The starting design is an antibody Fv directed at 50S ribosomal protein L11 methyltransferase from a Chloroflexota bacterium, possibly a single domain of it. All structures and binding effects here are computed estimates, and only experiment could confirm them.

Target sequence: MKIDLYIARGDAIAEDALTVIAEGASSAGLDDAAIETIEVASDDEARALRCLGSPTIRVEGLDIEYGEREPPETTSGDRYYSTPEGWRRLPTAGMVAFAIRETRARLGGGS

Starting design: VH: QVQLVQSGAELKKPGSSVKVSCKASGYNIKLHPMNWVKQAPGQGLEWIGRIFALLGSTHYNQDFKDKATLTVDKSTNTAYMELSSLRSEDTAVYYCARKQYGALSDWGQGTLVTVSS VL: DIQMTQSPSTLSASVGDRVTITCKASENVGSYLSWYQQKPGKAPKLLIYGASNLYTGVPSRFSGSGSGTDFTLTISSLQPDDFATYYCGQSNSYPLTFGQGTKVEVK

Modelled complex:
Amino acid sequence: MKIDLYIARGDAIAEDALTVIAEGASSAGLDDAAIETIEVASDDEARALRCLGSPTIRVEGLDIEYGEREPPETTSGDRYYSTPEGWRRLPTAGMVAFAIRETRARLGGGS
Amino acid sequence: QVQLVQSGAELKKPGSSVKVSCKASGYNIKLHPMNWVKQAPGQGLEWIGRIFALLGSTHYNQDFKDKATLTVDKSTNTAYMELSSLRSEDTAVYYCARKQYGALSDWGQGTLVTVSS
Amino acid sequence: DIQMTQSPSTLSASVGDRVTITCKASENVGSYLSWYQQKPGKAPKLLIYGASNLYTGVPSRFSGSGSGTDFTLTISSLQPDDFATYYCGQSNSYPLTFGQGTKVEVK
């Protein structure tokens, strides 16, 4: 299962984002998840990569928040997630785990 | 509960080396950057570097890149810092600290390294 | 490197006082600012992360504010347990850097 992390160039959140993804994957039973970090250097690159802000996280190509219903707007700027603690620059590990479980069910349950 | 337990105090001669251990429990050391911090007697905090085993990468403070070497043993959940070519100005307490939430959230108890002739 | 300047260096206070410590970064660090407490012979403890988020188990009398370059730690009503040295630290860029510390001592 592939996980892609989109991070604006120089965004200090990158290491915390990787930790949250790895914690979520571990809690969803996904051993040694393949996490690819994609640097986004400009708004033009954000448009080309469909970056919804830094950090953007996709599991098998689907955004963990929006799934197949991604908004058309792109940016290399800061992204915020609605969490139980309020708006944060990171999703919870639980949000990541949920996206992984939903993806596993879709791929395994397609029969 | 997260806990970082460091190896004991060391008394060293100038020119020798020392390896300080930092054993983690309550989490997988691979998942969070492990940082090392120096505190000389009566002084503030100075960041040495960090190792992020998830990425297989290290970052050193330029002042320490020829002094310190950071490693992780994932099988024992233990981080190490080796200081080489010890001098009297290396006398300090050395801390390991886990980075979480953009901050050093959990600290070891510290290891006093004394370098004397 | 980003320099972190704390003020004051030493502060004399009594139990019940409102204590304010400031931290100034030489460059914009956004909200990547943390506050730590250290007592003699002990490791630092995280109090505040992300400029204003209270770390788990930290008493609610501690609060942090600010963004960019100017940050404040406030202790609303100083308790005997709060006599210690306080450090700010930034994690916006490597190397991580700390303020020189503020010693809060009994009046």

Numbering runs sequentially along each chain. Antibody residues are labelled heavy or light, and the rest belong to the target.

The Fv sits on an acidic helix. Heavy R50 and K99 form salt bridges with E15, which also takes a hydrogen bond from light Y94 and lies against heavy P33 and F52. The backbone of heavy G102 hydrogen-bonds to D16. Further along, heavy L31 and H32 engage T19 and E23, while heavy L54 and L55 cover the L18 and A22 patch. At the other end, light Y32 rests on A12 and I13 and hydrogen-bonds to the loop residues D11 and R89.

## Mutant 1: light N92E

With light N92E, the predicted hold on the target is essentially unchanged. This CDR-L3 asparagine only grazes A12, and glutamate merely brushes G10 and A12, finding no partner for its charge. Heavy L31 gains contact with A22, but the starting design remains the current lead.

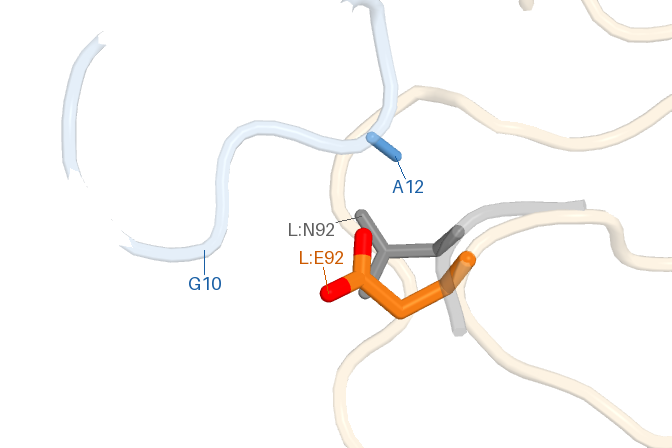
Light N92E beside G10 and A12, with the old side chain gray, the new one orange and target residues blue. These views use one predicted model apiece and draw its polar contacts as dashes; the text follows the consensus of the predictions, so the two can differ.

## Mutant 2: heavy F52R

Once heavy F52R is in the sequence, expected affinity is far lower. The CDR-H2 phenylalanine lies against E15, and the mutant has no reliable modelled placement. Arginine might seem to suit a glutamate, but it probably crowds a site already served by heavy R50 and K99.

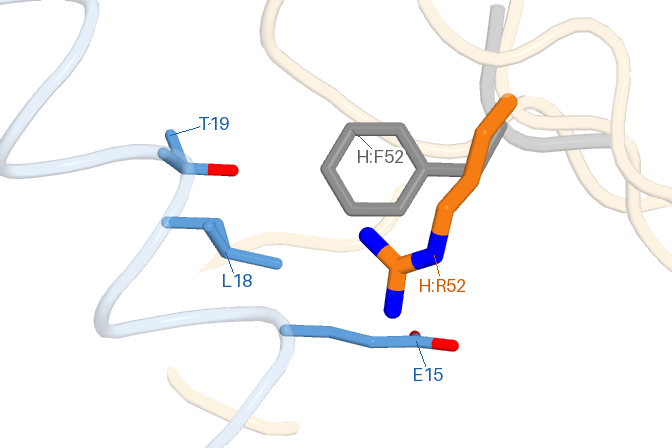
Heavy F52R laid onto the earlier design's pose, with E15, L18 and T19.

## Mutant 3: heavy G102Y

Predicted binding after heavy G102Y is about the same. This CDR-H3 position keeps its backbone hydrogen bond to D16, and the ring reaches I13, R89 and L90. The contacts do not explain why that added surface brings no gain.

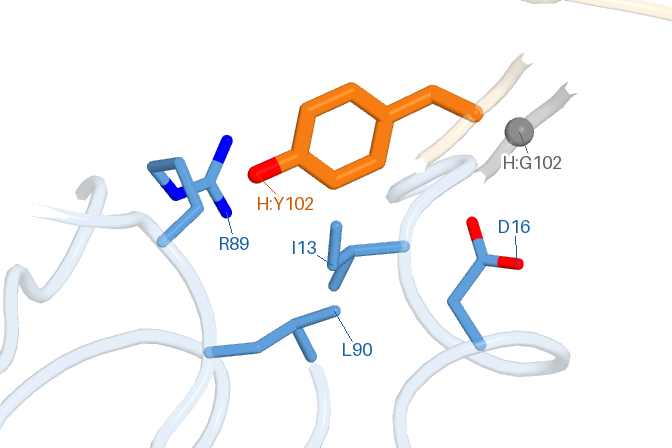
Heavy G102Y with I13, D16, R89 and L90.

## Mutant 4: light Y32H

As far as modelled binding goes, light Y32H is neutral. In CDR-L1, histidine stays on A12 but gives up I13 and the hydrogen bonds to D11 and R89, while heavy P33 leaves E15. Those bonds may contribute little.

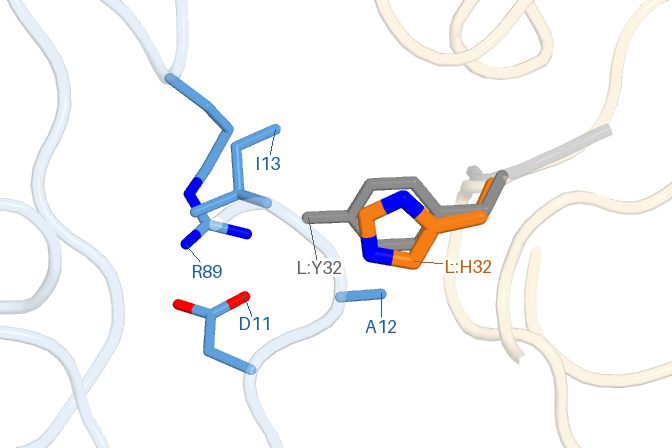
Light Y32H with D11, A12, I13 and R89.

## Mutant 5: heavy G102S

With heavy G102S, the computed hold on the target tightens. The backbone bond to D16 survives, and the serine hydroxyl now bonds to the same aspartate. A short donor appears well matched to this nearby carboxylate, and the mutant becomes the current lead.

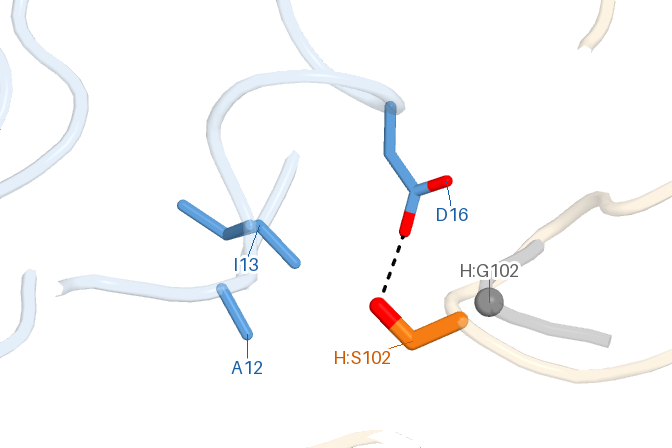
Heavy G102S with A12, I13 and D16.

## Mutant 6: heavy L54I

Once heavy L54I is in, predicted affinity is lower. The CDR-H2 leucine spans L18 and A22, whereas isoleucine, branching closer to the backbone, meets only A22. Heavy L31 also loses its backbone bond to T19. New contacts from heavy L31 to A22 and heavy F52 to T19 apparently fail to compensate.

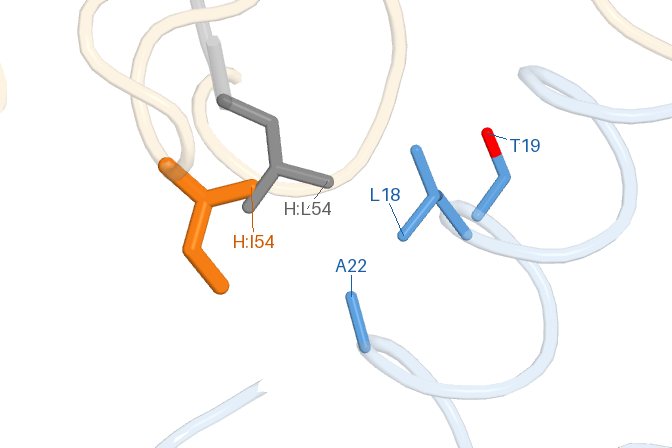
Heavy L54I with L18, T19 and A22.

## Mutant 7: light Y32M

Binding after light Y32M is modelled as weaker. Methionine still touches A12 and I13 but loses the tyrosine's hydrogen bonds to D11, R89 and, in the current lead, the I13 backbone. Since histidine is tolerated without such bonds, the likelier cost is trading a rigid ring for a flexible chain.

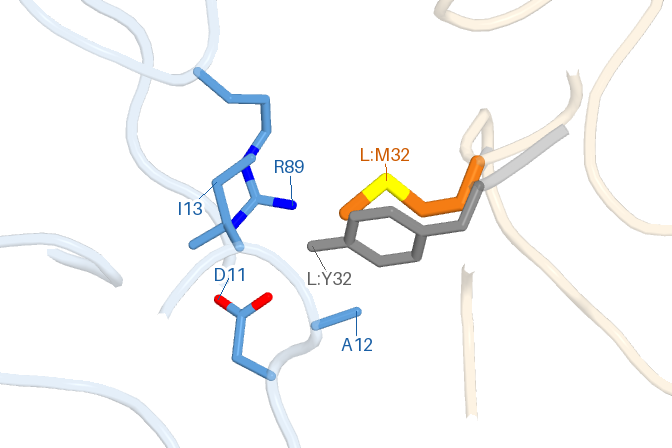
Light Y32M with D11, A12, I13 and R89.

## Mutant 8: heavy S102R

For predicted binding, heavy S102R is severely detrimental. Serine's bonding to D16 is replaced by no dependable arrangement of the complex. Tyrosine fits here, so size alone is an unlikely cause; a long cation may overshoot D16 and approach R89.

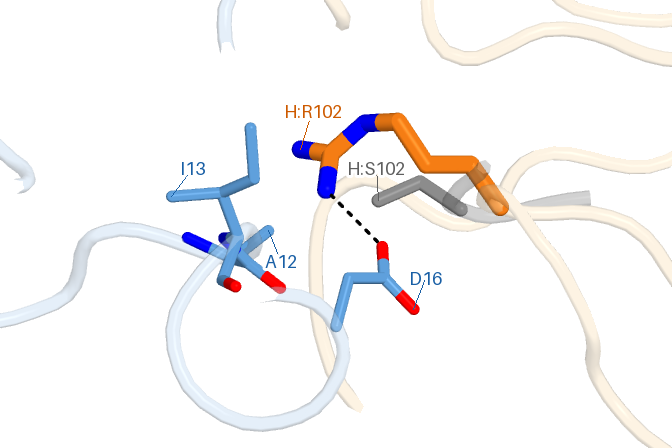
Heavy S102R with A12, I13 and D16.

## Mutant 9: light Y32R

With light Y32R, the expected hold loosens sharply. The ring on A12 and I13 is gone, and the Fv cannot be placed with any certainty. Although D11 is close, a positive charge plausibly suits neither this nonpolar patch nor the neighbouring R89.

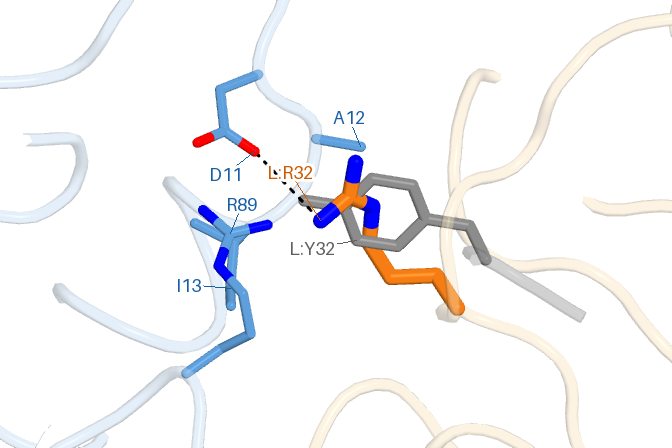
Light Y32R with D11, A12, I13 and R89.

## Mutant 10: heavy F52P

Once heavy F52P is present, computed affinity is much lower. No trustworthy binding geometry emerges. Proline removes the ring that lies against E15 and may distort CDR-H2. Taken with the arginine result, this suggests the ring itself matters.

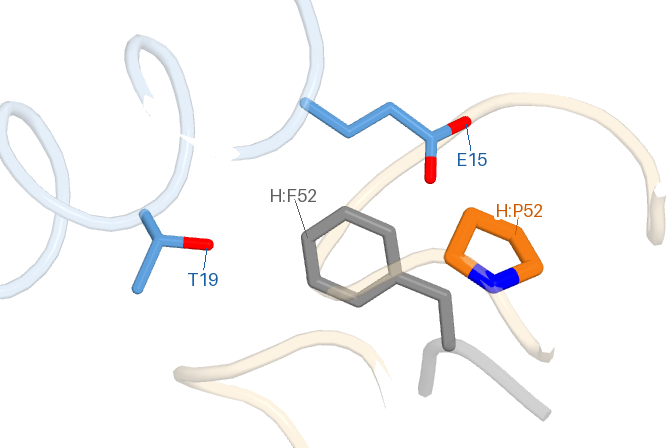
Heavy F52P with E15 and T19.

## Mutant 11: light Y32F

Binding after light Y32F is predicted to be stronger. Phenylalanine keeps the contact with A12 and I13 while shedding the hydrogen bonds to D11, R89 and the I13 backbone. Those bonds may not repay the cost of stripping water from the hydroxyl. This mutant, which retains heavy G102S, becomes the current lead.

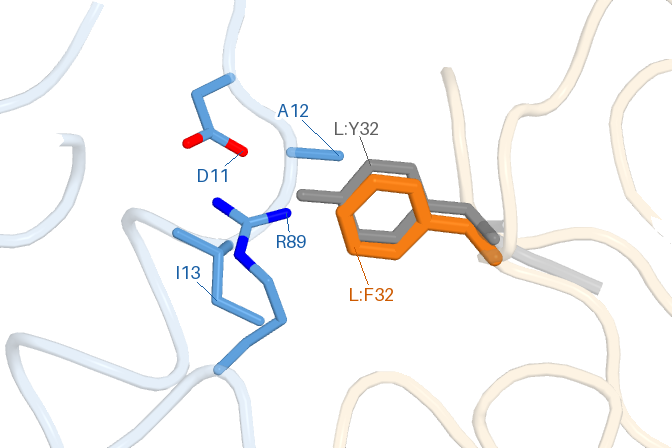
Light Y32F with D11, A12, I13 and R89.

## Mutant 12: heavy Y101D

In terms of expected binding, heavy Y101D is neutral. This CDR-H3 tyrosine only skims D16, and aspartate stays at the fringe of D16 and L90. Even a like charge is tolerated, suggesting a side chain that faces mostly solvent.

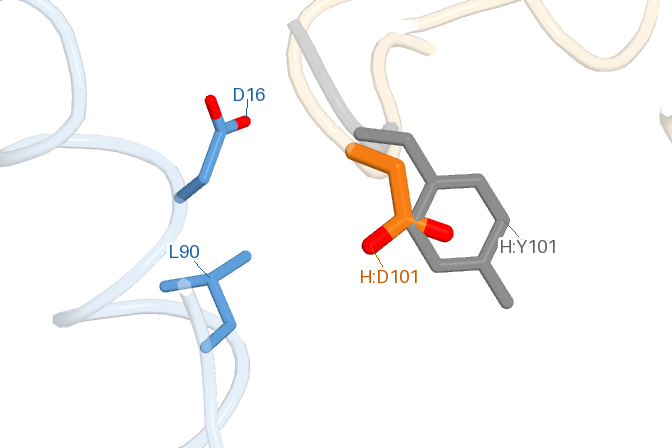
Heavy Y101D with D16 and L90.

## Mutant 13: heavy Y101N

With heavy Y101N, the modelled hold is much as before. Asparagine could donate a hydrogen bond to D16, but it keeps only the tyrosine's glancing contact there and adds a faint one with L90.

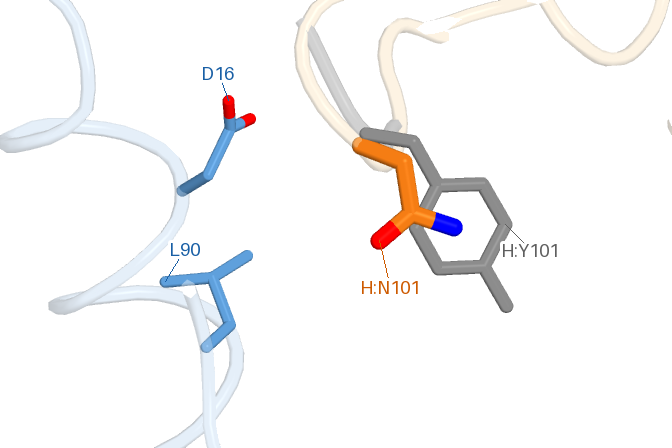
Heavy Y101N with D16 and L90.

## Mutant 14: heavy L54R

Once heavy L54R is introduced, predicted affinity falls steeply. Arginine abandons L18 and A22 to lie against D32 and hydrogen-bond to the backbones of D31 and A33. Heavy L31 loses its T19 bond and E23 contact, and light Y49 loses a hydrogen bond to R88 present in the current lead. Heavy L31 picks up A22 and heavy F52 picks up L18, but the new contacts seem a poor exchange for leucine's fit.

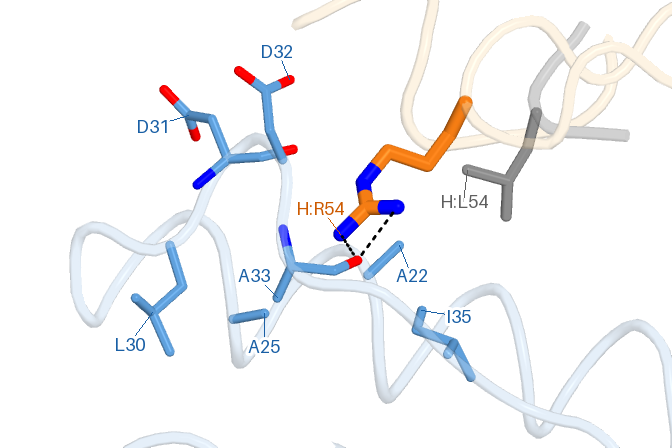
Heavy L54R with A22, A25, L30, D31, D32, A33 and I35.

## Mutant 15: light N92S

Computed binding after light N92S is about the same. Serine, like asparagine, only just reaches A12. Together with the glutamate result, this points to a peripheral position.

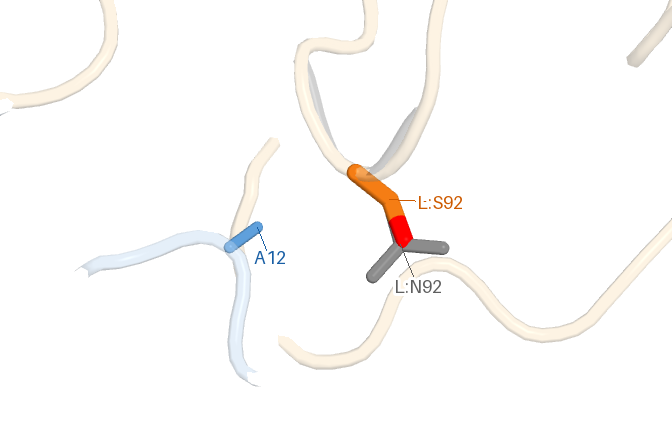
Light N92S beside A12.

## Mutant 16: heavy Y101F

As far as predicted binding goes, heavy Y101F is neutral. Either ring makes only marginal contact with D16, so removing the hydroxyl alters little at the interface.

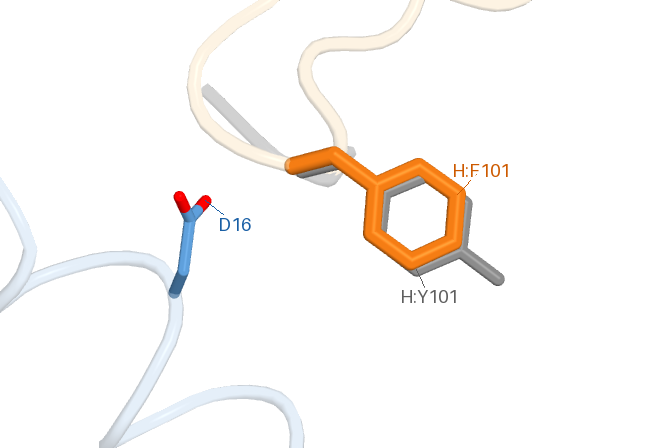
Heavy Y101F beside D16.

## Mutant 17: heavy S102I

With heavy S102I, the expected hold loosens. Isoleucine loses both side-chain and backbone bonding to D16 and sits only loosely by I13 and D16. Heavy K99 also switches its salt bridge from E15 to D16. A branched, nonpolar group probably disturbs this polar arrangement.

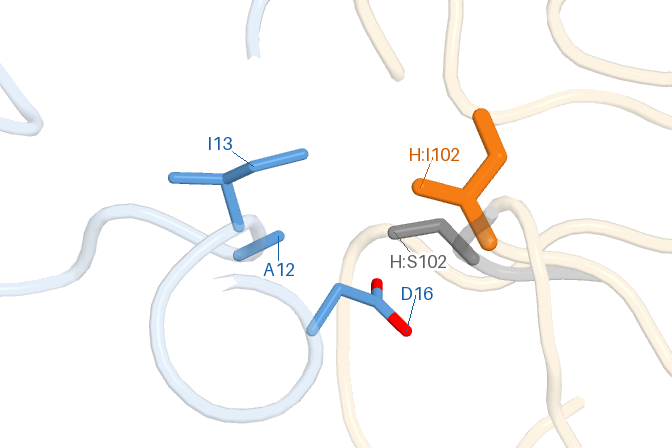
Heavy S102I with A12, I13 and D16.

## The resulting design

The best design is mutant 11, which carries heavy G102S and light Y32F. Its modelled interface is confident, and it is predicted to bind far better than the start.

Final sequence: VH: QVQLVQSGAELKKPGSSVKVSCKASGYNIKLHPMNWVKQAPGQGLEWIGRIFALLGSTHYNQDFKDKATLTVDKSTNTAYMELSSLRSEDTAVYYCARKQYSALSDWGQGTLVTVSS VL: DIQMTQSPSTLSASVGDRVTITCKASENVGSFLSWYQQKPGKAPKLLIYGASNLYTGVPSRFSGSGSGTDFTLTISSLQPDDFATYYCGQSNSYPLTFGQGTKVEVK

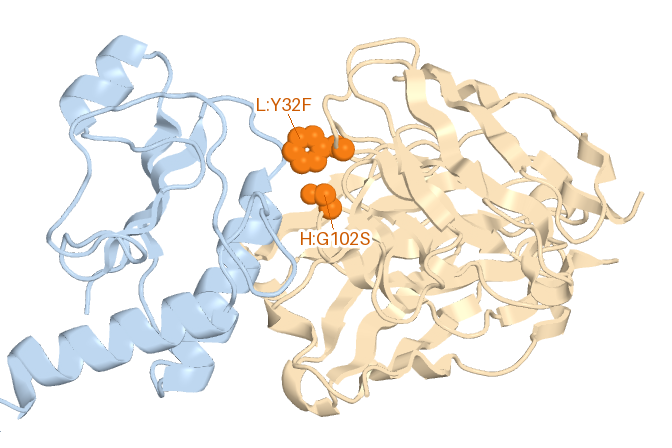
The whole final complex, with the target pale blue, the binder pale orange and the side chains changed from the start as orange spheres.

## What this target wants

The predictions favor a binder that meets the helix's acidic residues with well-placed polar partners. Heavy R50, heavy K99 and light Y94 surround E15, heavy L31 and H32 engage T19 and E23, and light Y49 and N53 reach R88, though none of these positions is tested by a change. For D16, the preferred partner is a small hydroxyl at heavy 102 with the backbone bond intact.

Elsewhere the predictions favor shape and nonpolar contact: phenylalanine at light 32 over A12 and I13, phenylalanine at heavy 52 against E15, and leucine at heavy 54 across L18 and A22, supported by heavy L55. Light 92 and heavy 101 accept every change tried and offer no gain.

They argue against arginine at heavy 52, 54 and 102 and light 32, despite the acidic surface. Also best avoided are proline at heavy 52, isoleucine at heavy 54 or 102, and methionine in place of the ring at light 32.